The starting design is a nanobody (VHH) that sits against a largely helical surface of its target, a transcription regulator PadR N-terminal domain-containing protein. Every structure and every effect on binding described here is computed rather than measured.

Target sequence: MPRTPALTSLAVAALALLAEGPTHPYEMYQTLMQRSENRLVKVRPGSLYHTVDRLAWQALVRATGTEREGNRPERTTYEITEKGTLALAERVAEILGTPVNEFPEFPLGLGEAHNLPLETVIALLRKRVGLLRADIAVLDNAIDTVRAKGLPVKYWMDVRYLRTMAEADVAALDALIDDLVSGELSWDEEKHHP

Starting nanobody: QVQLVEYGGGSVQAGGYLRLSCVASGSTLGVGLMGWYRQAPGKERELVASITRNGGTDYADSVKGRFTISRDNAKNTVYLQMNSLKPEDTAVYYCAAIILRFSFPDYWGQGTQVTVSS

In silico complex, binder last:
């Protein structure tokens, strides 16, 4: 008997939307984009349709009707099942409680940076910090928006977490750049001959 | 594309009750929850109560135990039962359809006045 794979991130996102109420995949795609969920989950329309079909195959969701409006293509509405509700809860609990190695590329690149000239490394890290600061500004604007709505923190605590981590990232890189610029972190051996 | 119309506002003496309703029409694309906000003169608008499509509710501390939000999905209507009303509950009450996480765009009713006299 084949093992059931863990729900993918897109499957979690789809299932979470269906936990809010019945809908069809076209509307799900629109909602994910409208909520900027593509920041956390790679969302492509074809992948979303395939994901919902797979969830239906697993009995985590079920089709409740197919509608046709004029000459438009048919649209199938899905709803979450009790099994789907349990699966969503179990997967979210697993994600929250069990760290995994996501194999981030930046630490790999940093560990190989000695293969580049010092001034190139400094310039690239400064560019990265600039992009991270732009991301922080976007997250700050998002936080201001949800605070103005008065939404309970439980609906946006992931955004707060992402902002905190981005700020810590900038702080670490600024310190590294300072060490490189000051010479505290040696790049080349001291030159004794020009 | 969502239109929201509030009903049930009015004047009542302290200790009384009112029931607000909000009828939604049009597309609910992207709406994650329905809520009631209020704005007293000179004050910022505040979220009073909210309800998800599957019935999960949240309340402001100032109204817990006195106000109850509910919905009737067949009628596309959200209700706010307001009991034990106090003069400080006096405000314009707005129905809102809210997109969770980031705001693009939220939908608002025109508001209904609730006045609670001593």
């Amino acid at each position: 008997m084949p093992r059931t794979p863990a729900l993918t991130s897109l499957a979690v996102a789809a299932l979470a939307l269906l936990a809010e109420g019945p809908t069809h995949p076209y509307e799900m795609y629109q909602t994910l984009m409208q909520r900027s969920e593509n920041r956390l989950v790679k969302v492509r329309p074809g992948s979303l349709y395939h994901t919902v079909d797979r969830l239906a195959w697993q009995a985590l969701v079920r089709a409740t009707g197919t509608e046709r409006e004029g000459n438009r293509p048919e649209r199938t509405t899905y709803e979450i099942t009790e099994k789907g509700t349990l699966a969503l809860a179990e997967r979210v609990a697993e994600i929250l409680g069990t760290p995994v190695n996501e194999f981030p590329e930046f630490p790999l690149g940093l560990g190989e940076a000695h293969n580049l000239p010092l001034e190139t490394v400094i310039a690239l890290l400064r560019k990265r910090v600039g992009l991270l600061r732009a991301d922080i500004a976007v997250l700050d604007n998002a936080i201001d928006t949800v605070r103005a709505k008065g939404l309970p923190v439980k609906y946006w605590m992931d955004v707060r977490y992402l902002r905190t981590m981005a700020e810590a990232d900038v702080a670490a890189l600024d310190a590294l750049i300072d060490d490189l610029v000051s010479g505290e972190l040696s790049w080349d051996e001291e030159k004794h001959h020009p | 594309q969502v239109q929201l119309v509030e009903y049930g506002g009015g004047s009542v003496q302290a200790g009384g009750y009112l029931r607000l309703s909000c009828v939604a029409s049009g597309s609910t694309l992207g709406v994650g929850l329905m809520g009631w906000y209020r704005q007293a003169p000179g004050k910022e608008r505040e979220l009073v109560a909210s309800i998800t499509r599957n019935g999960g509710t949240d309340y402001a501390d100032s109204v817990k135990g006195r106000f109850t939000i509910s919905r009737d999905n067949a009628k596309n209507t959200v209700y706010l039962q307001m009991n034990s009303l106090k003069p400080e509950d006096t405000a314009v009450y707005y129905c809102a359809a809210i997109i969770l996480r980031f705001s693009f765009p939220d939908y608002w009713g025109q508001g209904t006045q609730v006045t609670v006299s001593s």

Residues are numbered sequentially along each chain, not by an antibody scheme. In the binder's CDR3, R101 forms salt bridges with target E37 and D158, F102 lies against target R35, S36, A142 and V159, and D106 pairs with target K149, which framework Y37 also holds. In CDR2, binder D58 pairs with target K154 and binder R53 rests on target E20, while L29 of CDR1 leans on target E27. This design is the first running best, and all changes below are to the binder.

L29N/G30Y leaves predicted binding about the same. Y30 gains packing on target T31 and Q34 and a backbone hydrogen bond to R35, but N29 only grazes target E27, where leucine packed. Gain and loss may cancel, and neither change is kept.

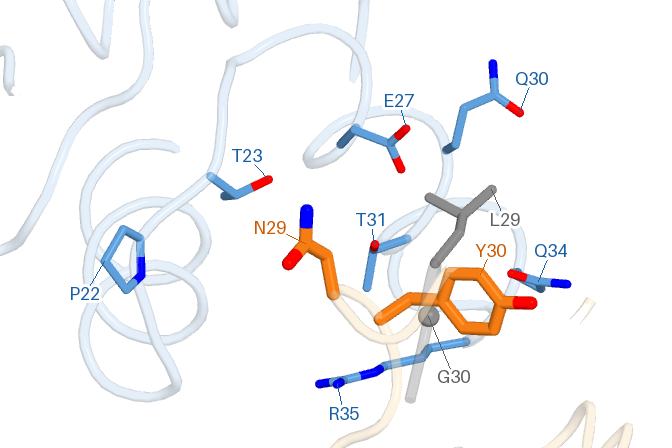
L29N/G30Y is shown with old side chains in gray, new ones in orange and target residues, including E27, T31, Q34 and R35, in blue. Here and below, any dashes link polar atoms that lie close in one sampled model; the text follows the consensus of the predictions, so the two can differ.

I98Q/F104Y makes a far poorer predicted binder. Originally, binder I98 only brushes target K149 and L151, and binder F104 brushes target Q34. Both replacements add polarity, but the variant has no reliably modelled pose, and such light contacts do not explain so large a loss.

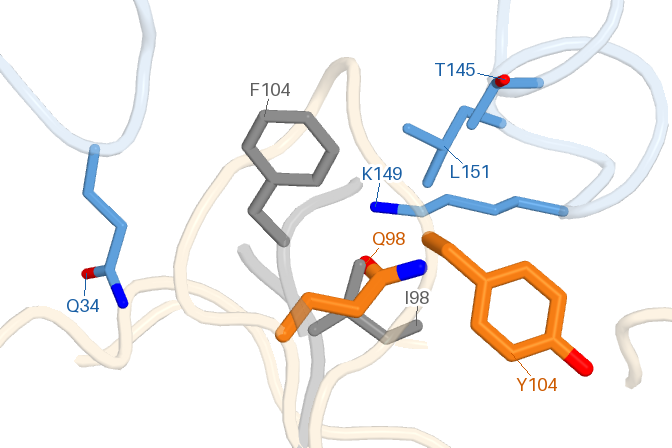
I98Q/F104Y is laid onto the earlier design's pose beside target Q34, T145, K149 and L151.

F104M alone gives a poorer predicted binder, with an uncertain placement. Since the phenylalanine hardly touches target Q34, its ring may help shape CDR3 in a way that flexible methionine cannot.

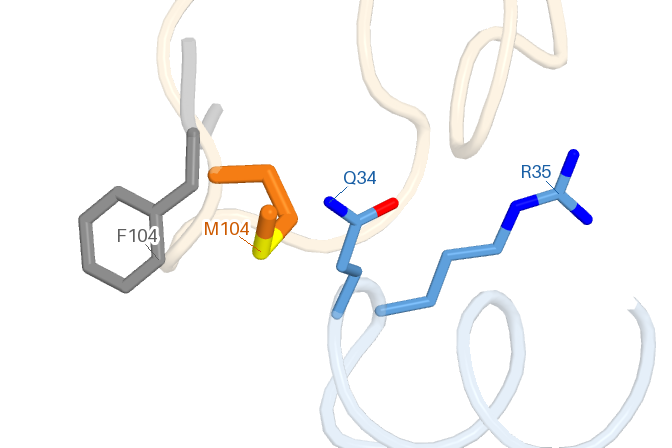
F104M is shown near target Q34 and R35.

With R53K/L100V, the nanobody is a poorer predicted binder. In the running best, R53 lies against target E20 and G21, and L100 against target R35 and Y155. Both replacements keep their chemical class while shortening the side chain, but without a dependable pose the loss cannot be traced to either.

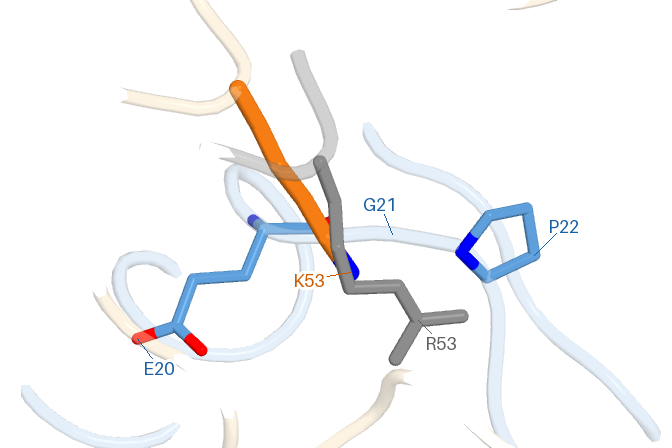
R53K is shown beside target E20, G21 and P22.

L29R/S103W is neither a better nor a poorer predicted binder. R29 keeps the packing on target E27 and adds Q30. Where serine barely reached the target, W103 rests on Q34 and hydrogen-bonds to its backbone, while its own backbone bonds to target K149. Extra contacts need not bring a net gain, and the starting design stays.

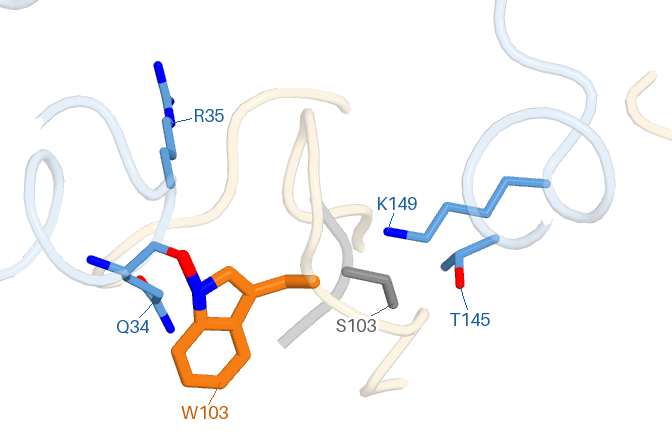
S103W is shown with target Q34, R35, T145 and K149.

G32V yields a comparable predicted binder and is not kept. Valine, like glycine, only skims target E20 and R35. Contacts with target Q34 and K149 shift from binder I99 to L100, but the added hydrocarbon finds little to do beside two charged residues.

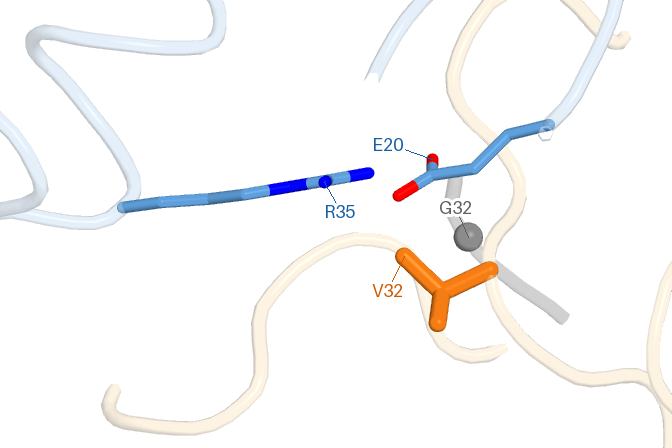
G32V is shown near target E20 and R35.

The G30D/D58N design is a poorer predicted binder, and its pose is unresolved. Binder D58 had packed on target P152, hydrogen-bonded to Y155 and formed a salt bridge with K154, which neutral asparagine cannot make. That is a plausible cost, though replacing the lightly contacting G30 with a charged residue may also matter.

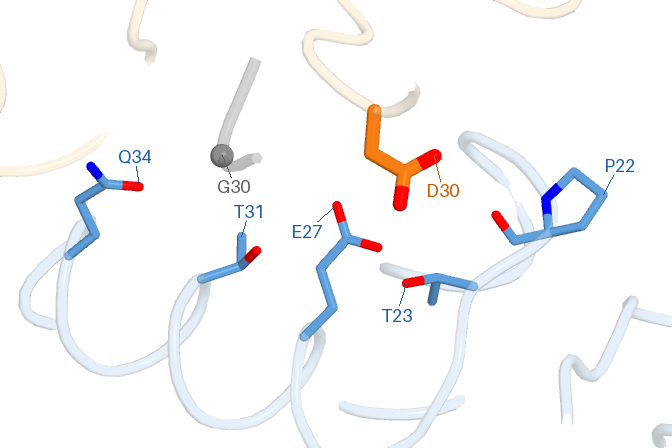
G30D is laid onto the earlier design's pose near target E27, T31 and Q34.

T52L/L100G produces a better predicted binder and becomes the running best. L52 packs on target Y155, which threonine scarcely reached, and leucine is a natural partner for an aromatic ring. G100 gives up leucine's packing on target R35 and Y155, and takes over from binder I99 a backbone hydrogen bond to target K149. Binder F102 also trades target R35 and S36 for V146. Perhaps covering Y155 from CDR2 lets a more flexible CDR3 settle, but neither change can be credited alone.

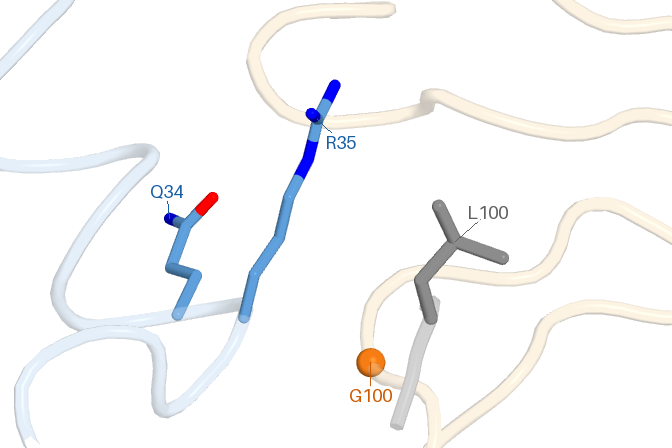
L100G is shown near target Q34 and R35, with the old binder laid onto the new pose.

Adding S50D/D106E makes a far poorer predicted binder, with no trustworthy pose. Binder D106 had both packed and paired with target K149, and the longer glutamate may spoil that geometry. Binder S50 had no steady target contact, but a new charge there could disturb its neighbours.

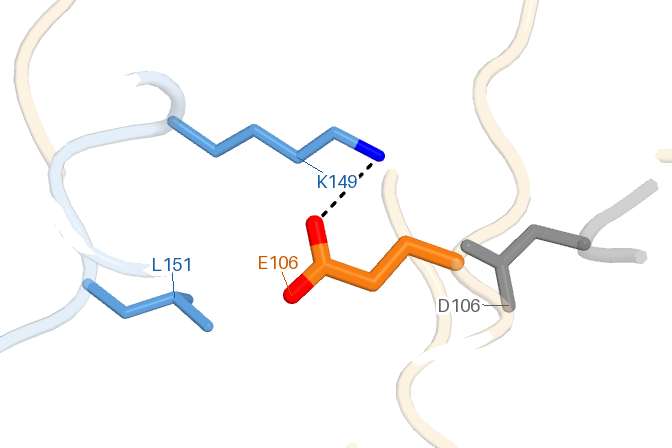
D106E is shown beside target K149 and L151.

G100L/R101K is a poorer predicted binder than the running best. L100 regains target Y155 but loses glycine's backbone bond to K149. K101 forms salt bridges with target E37 and D158, yet lacks arginine's hydrogen bond to the Y155 backbone. The lost hydrogen bonds may outweigh the gains, although the two changes cannot be separated.

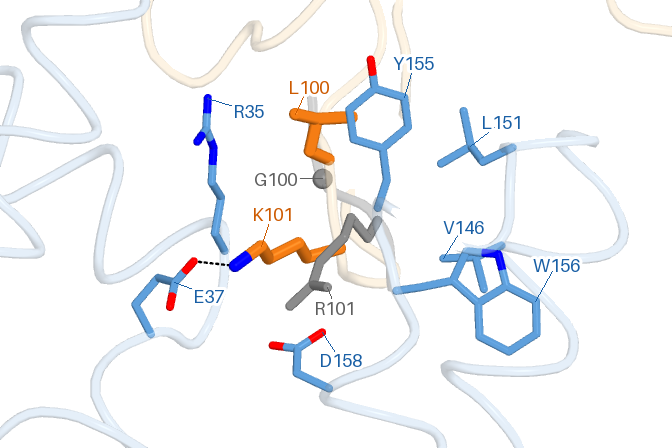
G100L/R101K is shown among target R35, E37, Y155 and D158.

D58P/G100L gives a far poorer predicted binder that cannot be placed with confidence. Proline removes the charge that paired with target K154 and constrains the backbone, while leucine replaces the glycine that bonded to target K149. Both designs that remove binder D58 have lost ground, though each carries a second change.

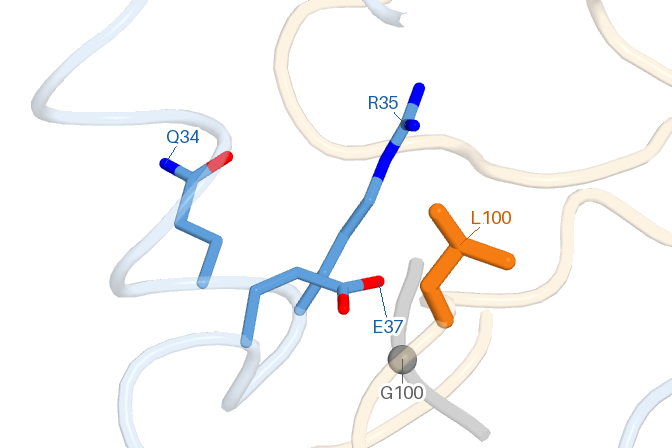
G100L is laid onto the earlier design's pose near target Q34, R35 and E37.

With G30A/F102T, the nanobody is a better predicted binder, and both changes are carried forward. A30 keeps the backbone hydrogen bond to target R35 that glycine makes in the running best. T102 retains packing on target A142 and V146, gives up V159 and adds a hydrogen bond to R39. That bond is a plausible source of the gain, even though binder R101 now lies near the like charge of R39.

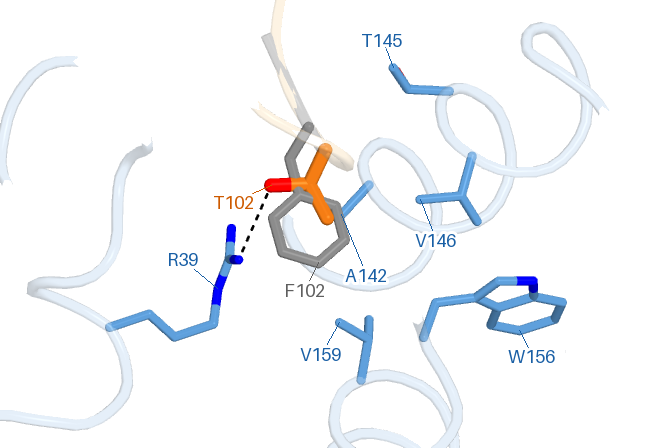
F102T is shown with target R39, A142, V146 and V159.

T102V on its own makes a far poorer predicted binder. Valine is nearly threonine's shape and still packs on target A142 and V146, but it has no hydroxyl to bond with R39. This suggests that a small side chain here, lacking phenylalanine's reach, needs a polar group. Binder L47 and D58 also lose packing on target L151 and K154, respectively, so the effect may extend beyond one bond.

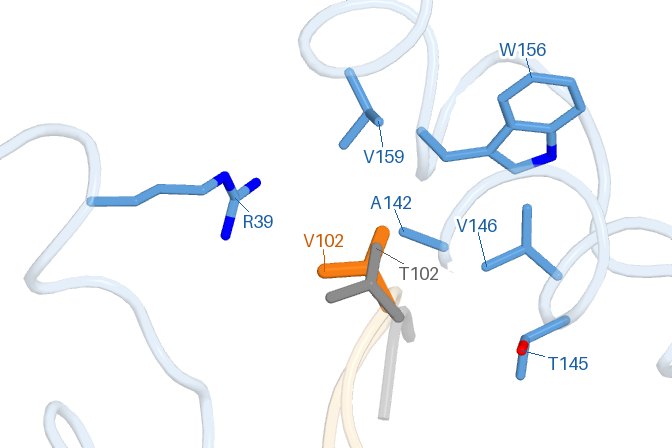
T102V is shown with target R39, A142 and V146.

G32N gives a better predicted binder, which becomes the running best. Asparagine packs against target R35, which glycine barely met. Alongside it, binder V31 gains a backbone hydrogen bond to R35, and binder L33 reaches target L151. A polar amide probably suits this charged spot better than valine does, though valine was tried in an earlier background.

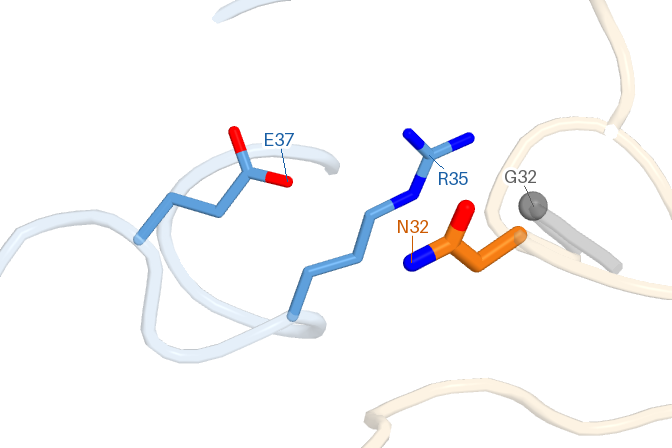
G32N is shown beside target R35 and E37.

The R101G design is a poorer predicted binder. Removing arginine relieves its closeness to the positive target R39, but sacrifices the salt bridge with D158, the hydrogen bond to the Y155 backbone and packing on L151. Binder V31 and G100 lose their backbone bonds to the target too. Arginine's contacts appear to be worth more than the repulsion costs.

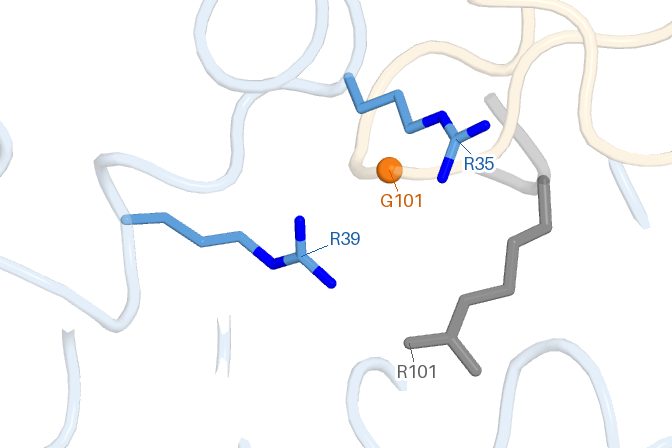
R101G is shown near target R35 and R39, with the old binder laid onto the new pose.

R53M makes a better predicted binder and is kept. Arginine had a salt bridge with target E20 but also sat close to the positive R35. Methionine keeps the packing on E20 with neither the attraction nor the repulsion. Here, shedding the charge seems worth the lost salt bridge, a relief that the earlier lysine could not have offered.

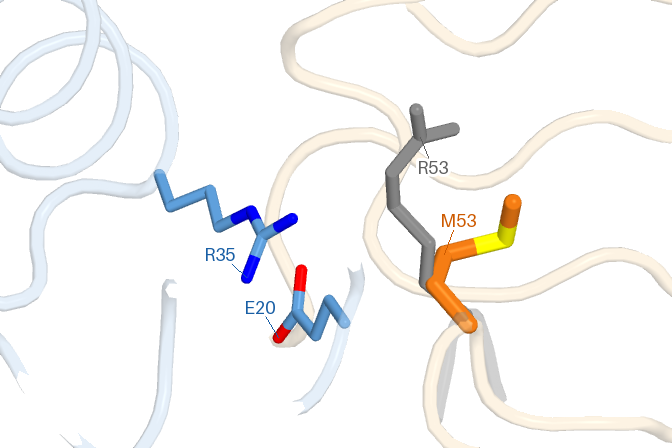
R53M is shown with target E20 and R35.

The overall best design carries G30A/G32N/T52L/R53M/L100G/F102T. It is a far better predicted binder than the start, and its interface is modelled with confidence.

Final nanobody: QVQLVEYGGGSVQAGGYLRLSCVASGSTLAVNLMGWYRQAPGKERELVASILMNGGTDYADSVKGRFTISRDNAKNTVYLQMNSLKPEDTAVYYCAAIIGRTSFPDYWGQGTQVTVSS

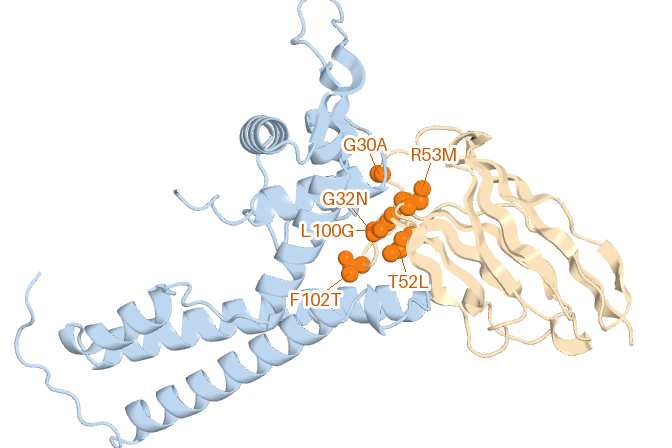
The whole final complex is shown with the target in pale blue, the binder in pale orange and the side chains that differ from the start as orange spheres.

Against this target, the predictions favor a binder that surrounds target K149, using Y37, I98, F104 and D106 together with the backbones of G100 and S103. Nearby, they favor aspartate at binder position 58 for target K154, leucine at 52 for target Y155, and arginine at 101 for target D158 and the Y155 backbone. Of those three, only the arginine is tested by a single change. Around target R35 and E20, they favor backbone hydrogen bonds from CDR1, a polar asparagine at 32 and an uncharged methionine at 53. At 102 they strongly prefer threonine to valine, although its bond to target R39 is not evident in the final model, where it packs on A142.

The predictions argue against a positive charge at binder position 53, stripping the side chain from R101, and replacing F104 with methionine. Less directly, since the evidence comes from paired changes, they also discourage altering D58 or D106 and restoring a bulky side chain at 100.